# Reading a Toxin's Sticky Patch: A Nanobody Redesigned Swap by Swap

The surface this nanobody covers is built mostly from strands and loops, with a small contribution from a helix. It is greasy in the middle, with exposed aromatic rings, and much of its edge is positively charged. A good binder therefore has to bury oily side chains and come to terms with lysines and arginines.

The target is a bacterial toxin of the RelE/ParE family, the poison half of a toxin-antitoxin pair. Both chains are numbered sequentially from their first residue, so the nanobody numbers won't match antibody schemes.

Target sequence: MIKFEVVLQTQPKKYYQKVDSKTAKTLEKCFGDLEDNPFYKPGKIKRMKGRVKLFRYTLNGLRVVYEVSVENKKVGVLLIGPRGDIYKKI

Starting nanobody: QVQLQESGGGLVQPGGSLRLSCAASGSFSSIAIFGWYRQAPGKQRELVAAIDSKGGAAYADSVKGRFTISRDNAKNTVYLQMNSLKPEDTAVYYCTAQGDTSEPGYWGQGTQVTVSS

The predicted pose of the binder on its target:
Amino acid sequence: MIKFEVVLQTQPKKYYQKVDSKTAKTLEKCFGDLEDNPFYKPGKIKRMKGRVKLFRYTLNGLRVVYEVSVENKKVGVLLIGPRGDIYKKI
Amino acid sequence: QVQLQESGGGLVQPGGSLRLSCAASGSFSSIAIFGWYRQAPGKQRELVAAIDSKGGAAYADSVKGRFTISRDNAKNTVYLQMNSLKPEDTAVYYCTAQGDTSEPGYWGQGTQVTVSS
């Protein structure tokens, strides 16, 4: 099994610290999934159209935008927020 | 939009070698990430290796040191060199590609690798 290190940038870190416990658990499940395979999770992981090296993980009205460094085995989480216009912050 | 065609599977004895190839064709600008997955009977599909556009590669622990992923960007082709094959490597191997403009990622139809006496 390839294990990736998930690293939160500033916005995702603050977002994760502010959410309720239910949402935090959902995000923790997402981070665990990304550690195991950041490329494929049916119904949840897709590549972002028009954005080089960006992926999204979709969960219960939220999206997690991240990039993958295969060489370094790292997942950089860039943005967490409600579906919709979160992509404009990047 | 993008089609992936695997080749190079087959029957091989333990300790043997095989080289898998996967050519990407169709409408795309470039392939950011190629990957190889495998699925043994009764098991879940697992990620074996991945390679980015700069040649950075990662491997599952079970194949590290025995398998090498590589790519030819001019041909949009990814390879998996499989050495020191074991019966536990028996599976259908699937190629994947993550394009720059495509969503979702793409999958090949798979190629069978059987390692048996």

On the target, F39 and F55 form the aromatic center, with Y40 and N37 to one side and M1 and I2 to another. V70 and E71 come from the helix. R47, K53 and K73 supply positive charge.

The starting nanobody met this surface with all three loops and part of its framework. Its I33 lay against F39 and F55, L47 against I2 and F39, and W107 against Y40. Y37 hydrogen-bonded to N37, while the backbone of G99 and D100 did the same with R47. Less comfortably, the binder's D52 sat near the like-charged E71, and its K64 near K73.

Everything below, structures and outcomes alike, was computed rather than measured: plausible, but untested at the bench. Each mutant is compared with the parent sequence, meaning the best design up to that point.

## E103→W

E103 sits in CDR3, where it only grazed the target's K46, R47 and K49. This swap trades a small acid for the largest aromatic side chain.

When E103→W was introduced into the parent sequence, predicted binding weakened, and the parent stayed as it was. The model did not place W103 reliably, so its new contacts can't be described. The bulk of the ring may have been hard to accommodate here.

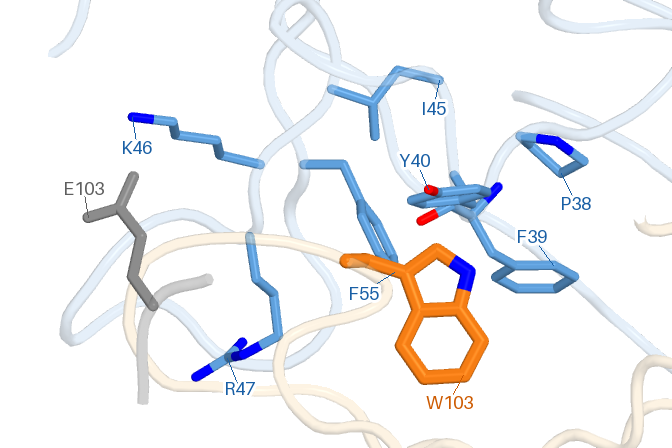
E103→W, with the mutant laid onto the parent's pose, near target residues P38, F39, Y40, I45, K46, R47 and F55; the old side chain is gray, the new one orange and the target blue. Each close-up shows one of several predicted models, with close polar atoms joined by dashes; the text follows the consensus of the predictions, so the two can differ.

## A32→Y

A32, in CDR1, made no lasting contact with the target. Tyrosine puts a long aromatic side chain in place of a methyl group.

Looking at A32→Y, the predicted verdict was favorable, and Y32 was carried forward into the parent sequence. The new ring lay against the target's R47, K53 and F55. A flat aromatic face can rest on both a phenylalanine and the long chains of basic residues, which probably explains the gain.

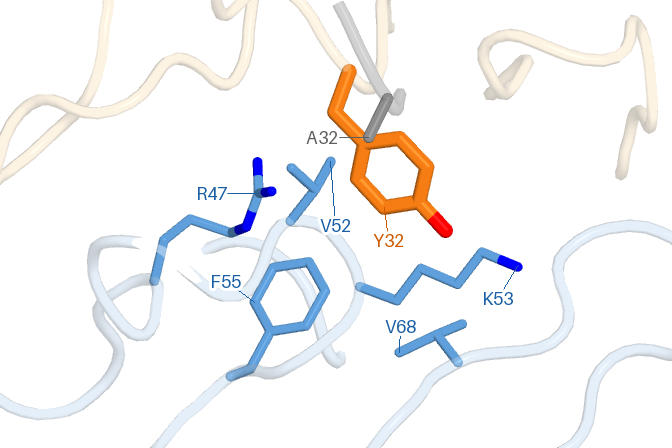
A32→Y beside target residues R47, V52, K53, F55 and V68.

## A57→Y

A57 lies in CDR2 and made only glancing contact with the target's V70 and E71. The swap again replaced alanine with tyrosine, this time over the helix.

With A57→Y in place, the modelled complex was weaker, so A57 was kept. Y57 still did no more than graze V70 and E71. The contacts don't explain the loss; they show only that the larger side chain found nothing new to hold.

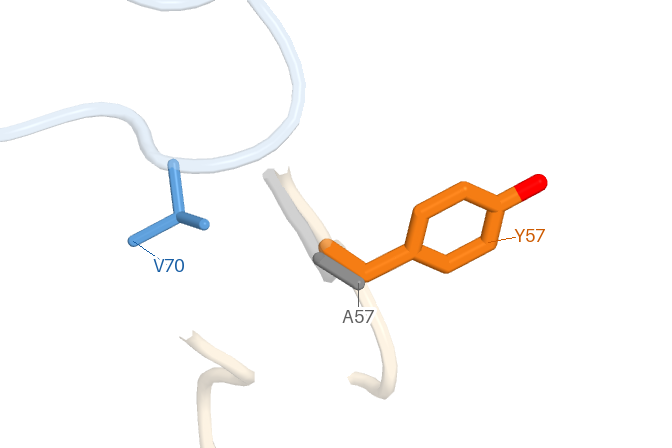
A57→Y beside target residue V70.

## D52→E, G56→V, Q98→N and P104→T

This mutant carried two swaps in CDR2 and two in CDR3. In the parent sequence, D52 lay against V70 and G56 grazed V70 and E71. The side chain of Q98 hydrogen-bonded to the backbone of F39, and P104 touched nothing steadily.

The predicted affinity of the combination trailed the parent's by a wide margin, and none of it was kept. No reliable placement emerged for any of the four new residues. Shortening Q98 to asparagine may have cost the bond to F39, but the swaps came together and the blame can't be divided.

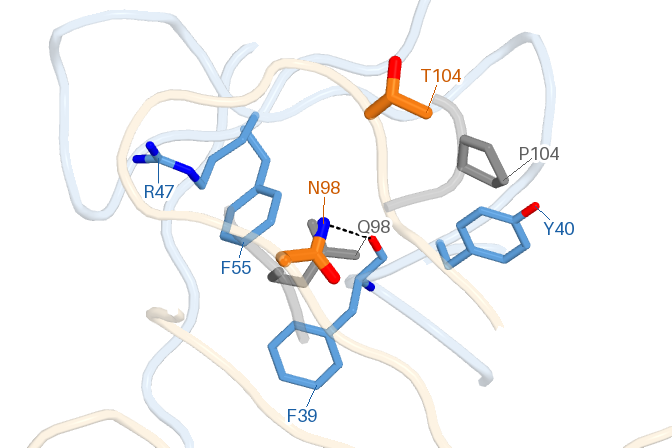
Q98→N and P104→T beside target residues F39, Y40, R47 and F55.

## A58→W

A58, in CDR2, sat against the target's I2, V70 and K73. Tryptophan would bring far more greasy surface to the same spot.

The A58→W mutant was predicted to lose a great deal of affinity, so the alanine stayed. W58 had no dependable position in the model. The likely reason is size: a side chain already in close contact on several sides leaves little room for a large ring.

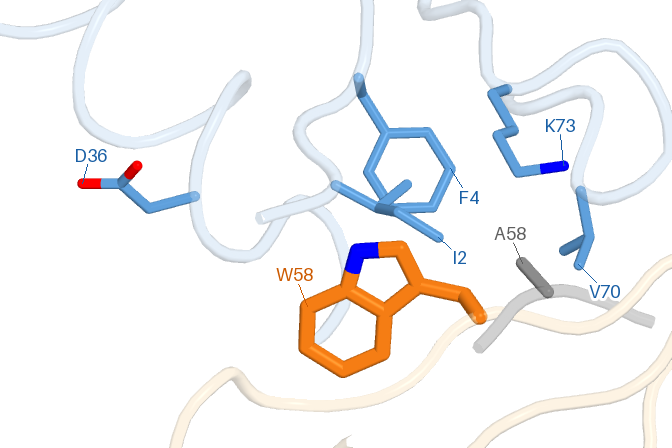
A58→W beside target residues I2, F4, D36, V70 and K73.

## D52→Y, G56→P, S102→A and P104→G

D52 was still resting on V70, and G56 still grazing V70 and E71. In CDR3, S102 and P104 had no steady contact. The swaps removed a charge at 52, stiffened the chain at 56 and trimmed both CDR3 positions.

Together they appeared to impair predicted binding badly, and the parent sequence was unchanged. None of the new residues could be placed with confidence, so the contacts can't say which swap did the harm.

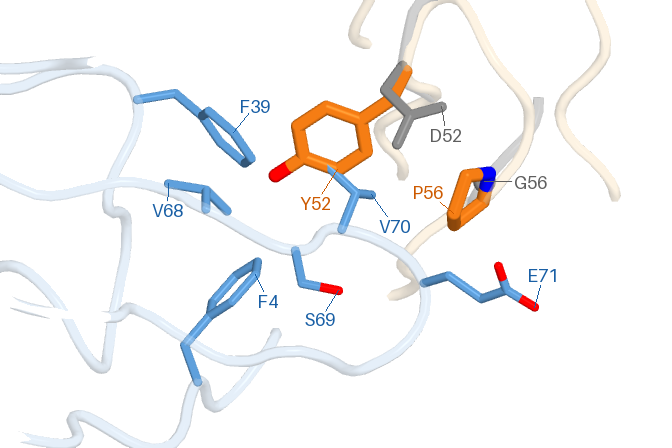
D52→Y and G56→P, with the mutant laid onto the parent's pose, near target residues F4, F39, V68, S69, V70 and E71.

## P104→D

P104 was again the site, now on its own. The proline had no steady partner, but the target's K46 was nearby. Aspartate adds a negative charge.

When P104→D was introduced into the parent sequence, predicted binding improved, and D104 was carried forward. It formed a salt bridge with K46. Its neighbor E103 also gained a salt bridge with R56 and a backbone-to-backbone hydrogen bond with R47. Opposite charges meeting on this basic edge are the probable reason.

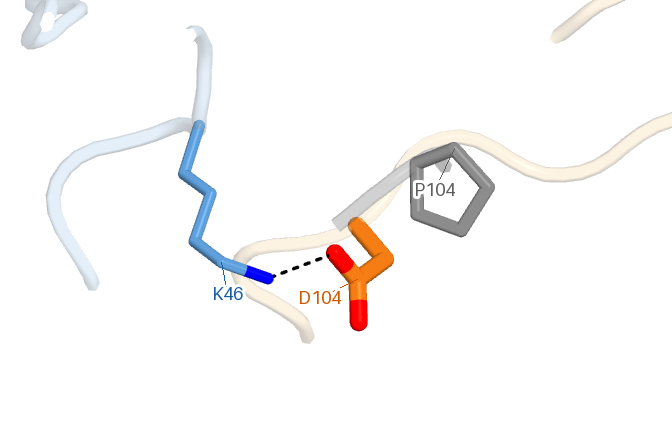
P104→D, with the old binder laid onto the new pose, beside target residue K46.

## Y32→F

In the current parent, Y32 lay against the target's K53. Phenylalanine keeps the ring but drops the hydroxyl, which makes this a clean test of what that group contributes.

Looking at Y32→F, the predicted verdict was neutral, and the tyrosine was retained. F32 lay against R47 and K53. The aromatic ring, rather than the hydroxyl, seems to do the work here.

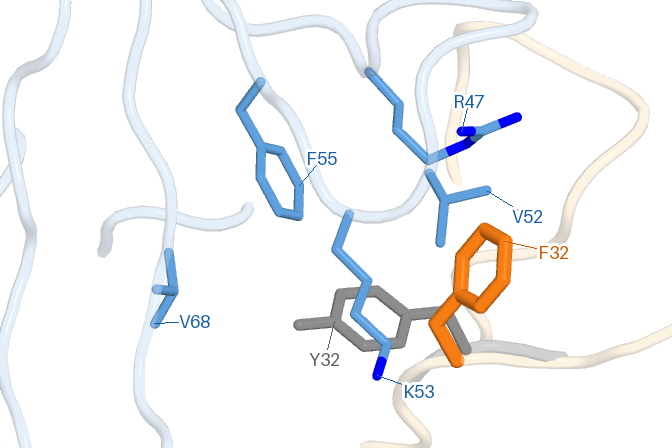
Y32→F beside target residues R47, V52, K53, F55 and V68.

## S102→D

S102, in CDR3, just reached the target's R47. Aspartate offers that arginine an opposite charge.

With S102→D, the modelled complex was no different in strength, so S102 remained. D102 still only skimmed R47. Around it, Y32 moved onto R47, D100 onto V52, and E103 from K46 to K49. The added charge made no salt bridge, which may be why it brought no gain.

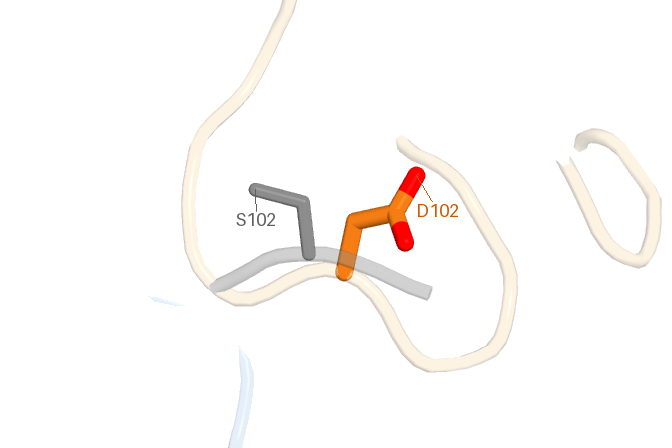
S102→D, with no target residue close enough to be drawn.

## A58→Q

A58 still sat against I2, V70 and K73. Glutamine is slimmer than tryptophan, but longer than alanine and polar.

The affinity predicted for A58→Q trailed far behind the parent's, and the alanine stayed. Yet Q58 kept all three contacts, and its side chain added hydrogen bonds to the backbone of V70 and E71. Elsewhere, Q98 lost its bond to the backbone of F39. The visible contacts don't fully account for so large a drop; limited room at 58 is a reasonable guess.

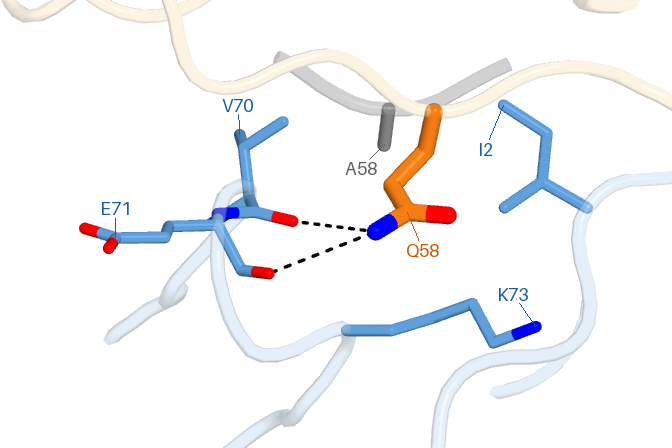
A58→Q beside target residues I2, V70, E71 and K73.

## K54→S

K54, in CDR2, had no steady contact with the target in the current parent. Serine removes both its length and its positive charge.

The K54→S mutant was predicted to keep the parent's affinity, and the lysine was left in place. S54 touched nothing steadily either. A side chain that isn't engaged probably has little to lose.

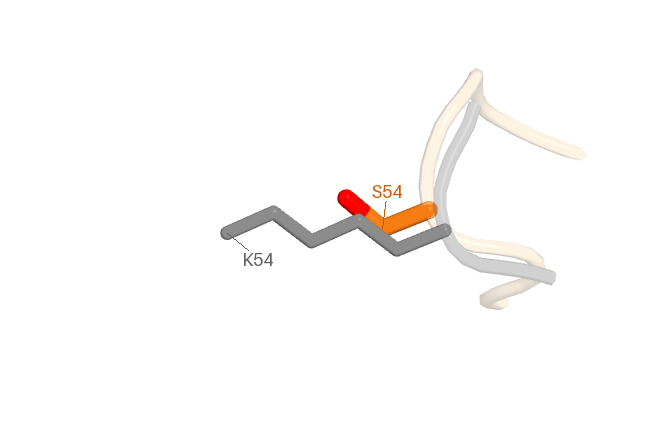
K54→S, with no target residue close enough to be drawn.

## D104→E

D104 held its salt bridge with the target's K46. Glutamate carries the same charge on a slightly longer arm.

D104→E appeared to have no effect on predicted binding, so the aspartate stayed. E104 kept the salt bridge and also lay against K46. The charge seems to matter more here than the exact length of the side chain.

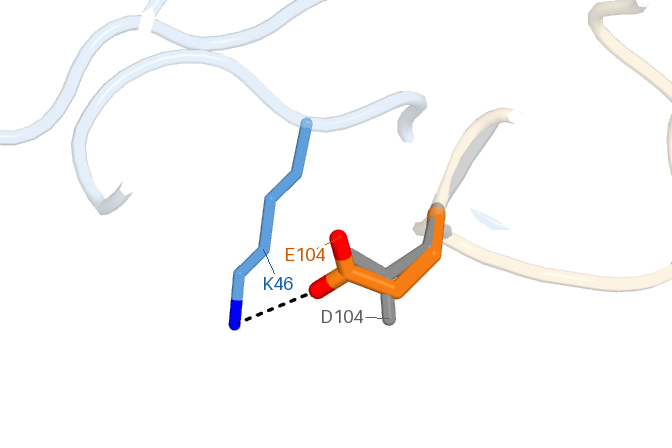
D104→E beside target residue K46.

## D100→Y, S102→G, E103→Q and D104→K

These four swaps rewrote much of CDR3. D100 and S102 skimmed R47, E103 had its salt bridge with R56, and D104 had its own with K46. Three acids would go, one of them replaced by a base.

With all four in the parent sequence, predicted binding weakened, and none was kept. Y100 gained backbone hydrogen bonds to R47 and K53, but both salt bridges vanished. K104 just reached R47, and Q98 lost its bond to F39. Losing negative charge beside a basic edge is a plausible cause, though no single swap can be blamed.

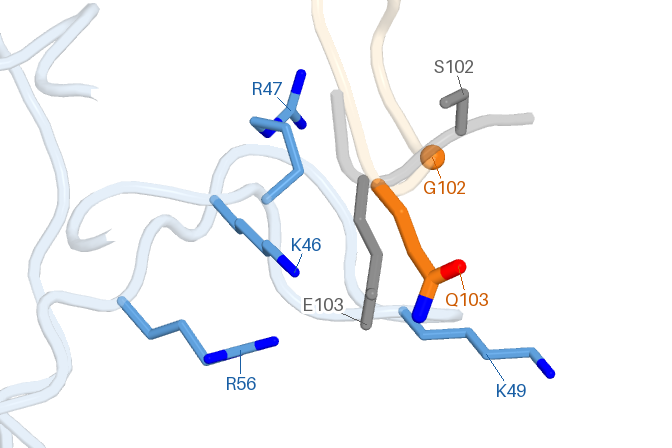
S102→G and E103→Q beside target residues K46, R47, K49 and R56.

## Q98→Y, S102→D, E103→P and G105→L

Another CDR3 group. Q98 bonded to the backbone of F39 and lay on R47, S102 skimmed R47, and E103 held R56 and K46. G105 had no steady contact. The swaps added an aromatic ring and a greasy side chain, and moved an acid from 103 to 102.

Looking at the four together, the predicted verdict was favorable, and all were carried forward. Y98 kept the bond to F39's backbone and covered F39, R47 and F55. L105 reached Y40, P103 lay on R47, and D102 hydrogen-bonded to R47 through its backbone. The salt bridges to R56 and K46 were gone. Greater burial of greasy surface may have outweighed them, but the credit belongs to the group.

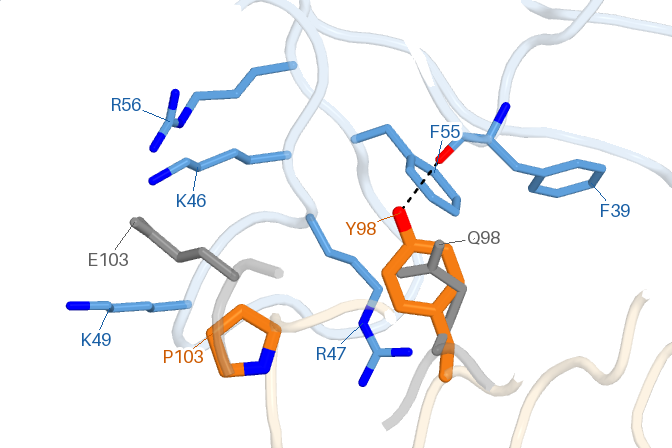
Q98→Y and E103→P beside target residues F39, K46, R47, K49, F55 and R56.

## S30→R, I33→L, P103→E and L105→P

In the new parent, I33 lay on F39, P103 on R47 and L105 on Y40, while S30 touched nothing steadily. This mutant altered all four.

The modelled complex was weaker, and the parent sequence stood. Still, L33 and P105 kept their predecessors' contacts, and E103 regained its salt bridge with R56. D104 recovered K46, and D61 found K3. Y37 did lose its packing on Y40, but the contacts as a whole don't explain the loss.

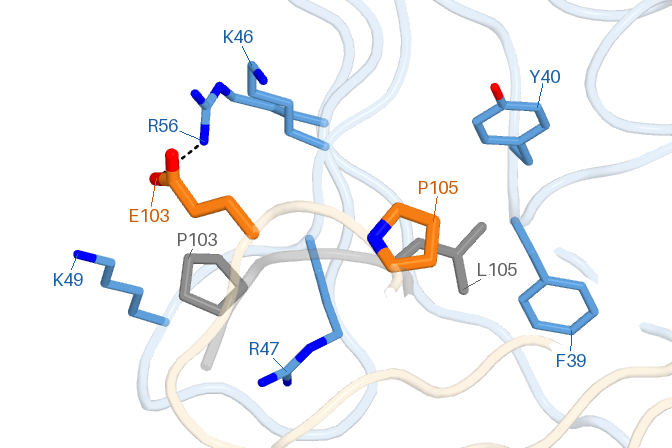
P103→E and L105→P beside target residues F39, Y40, K46, R47, K49 and R56.

## P103→E

Here one swap from the previous group was tested alone. P103 lay on the target's R47.

The affinity predicted for P103→E equaled the parent's, and the proline was kept. E103 again bridged to R56 and D104 to K46, with no net benefit. So P103→E alone probably didn't cause the previous mutant's loss; suspicion shifts to the other three swaps or their combination.

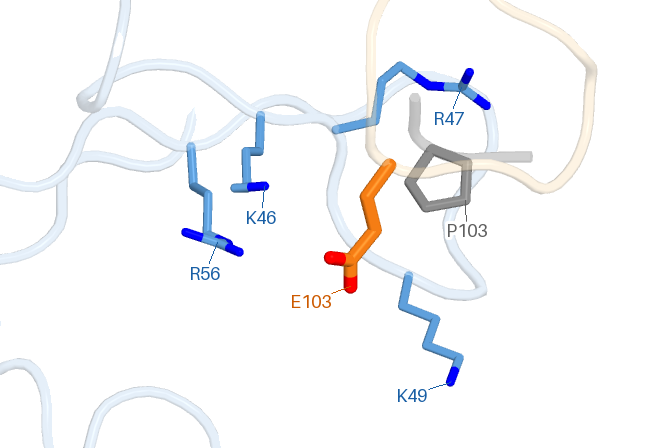
P103→E beside target residues K46, R47, K49 and R56.

## Y59→R

Y59, in CDR2, grazed the target's I2. Arginine swaps its ring for a long, positively charged chain.

The Y59→R mutant was predicted to hold the parent's affinity, and Y59 stayed. R59 grazed I2 and K73. Nearby, D52 lost its contact with V70, while Y32 gained one with F55. With so little contact before or after, 59 looks like a peripheral position.

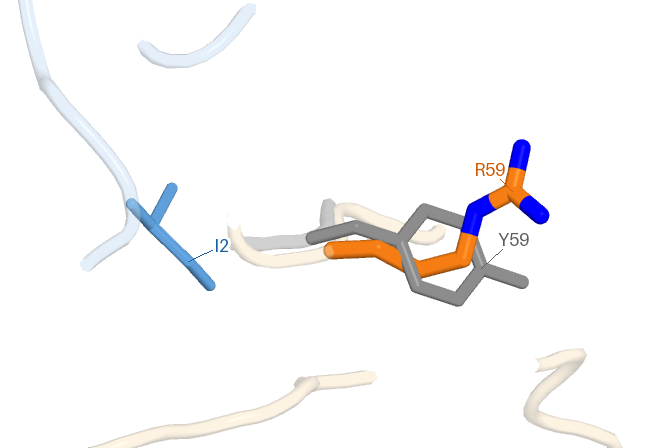
Y59→R beside target residue I2.

## D52→E

D52 rested on V70. Glutamate, tried earlier as part of a group, was now tested by itself.

D52→E appeared to have no effect on predicted binding, so the aspartate remained. E52 stayed on V70, and its side chain hydrogen-bonded to the backbone of E71. It also sat close to that residue's like charge, which may have offset the new bond.

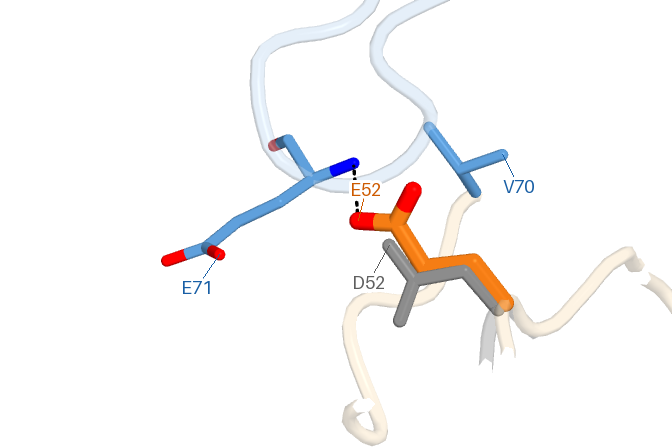
D52→E beside target residues V70 and E71.

## I51→L, A57→V, Y98→G and L105→T

I51 and A57 made slight contact with the helix. Y98 covered F39, R47 and F55, and L105 lay on Y40. The swaps would strip the ring from 98 and make 105 more polar.

With all four in the parent sequence, predicted binding weakened severely, and none was kept. G98 had no steady contact, while T105 still reached Y40. Losing the tyrosine's broad contact is a likely contributor, though the other swaps may share the blame.

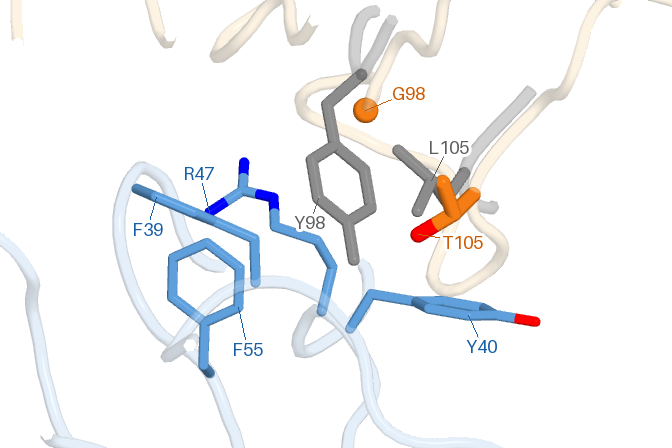
Y98→G and L105→T beside target residues F39, Y40, R47 and F55.

## The best design

The best design is therefore the parent sequence that entered that last comparison. It differs from the start by Y32, Y98, D102, P103, D104 and L105, and its predicted binding is far better.

Final nanobody: QVQLQESGGGLVQPGGSLRLSCAASGSFSSIYIFGWYRQAPGKQRELVAAIDSKGGAAYADSVKGRFTISRDNAKNTVYLQMNSLKPEDTAVYYCTAYGDTDPDLYWGQGTQVTVSS

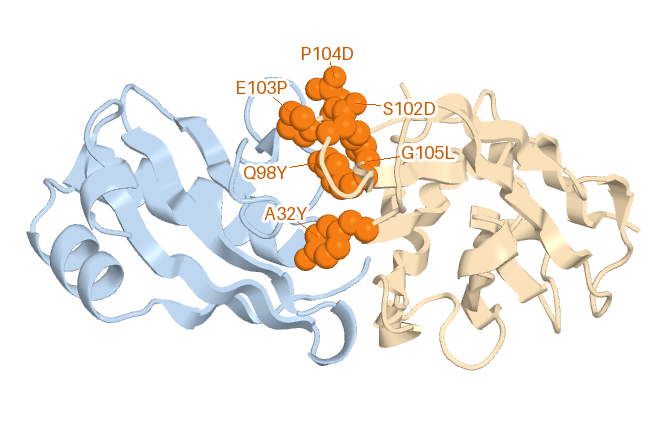
The whole final complex, with the target in pale blue, the binder in pale orange and the side chains that differ from the start as orange spheres.

## What this target wants from a binder

The predictions favor aromatic side chains over the target's center. Position 32 wants a ring, and tyrosine and phenylalanine served equally well. Position 98 seems to want tyrosine, which covers F39, R47 and F55, although it was only ever tested alongside other swaps. Leucine at 105, against Y40, comes with the same caution.

Position 58 should stay small: alanine fits between I2 and K73, and both larger replacements were predicted to be very costly. Alanine is also the safer choice at 57.

Near K46, an acid at 104 is favored, and aspartate and glutamate were equivalent. That salt bridge isn't indispensable, since the best design lacks it. Position 103 accepts proline or glutamate but not tryptophan, and 52 accepts either acid. Positions 54 and 59 had little influence.

The unaltered framework matters too: Y37 and W107 meet Y40, L47 meets I2 and F39, and the backbone of G99 and D100 holds R47.

Above all, avoid judging a swap by its contacts alone. Glutamine at 58 gained hydrogen bonds and was still predicted to bind far worse, while glutamate at 103 regained a salt bridge and changed nothing.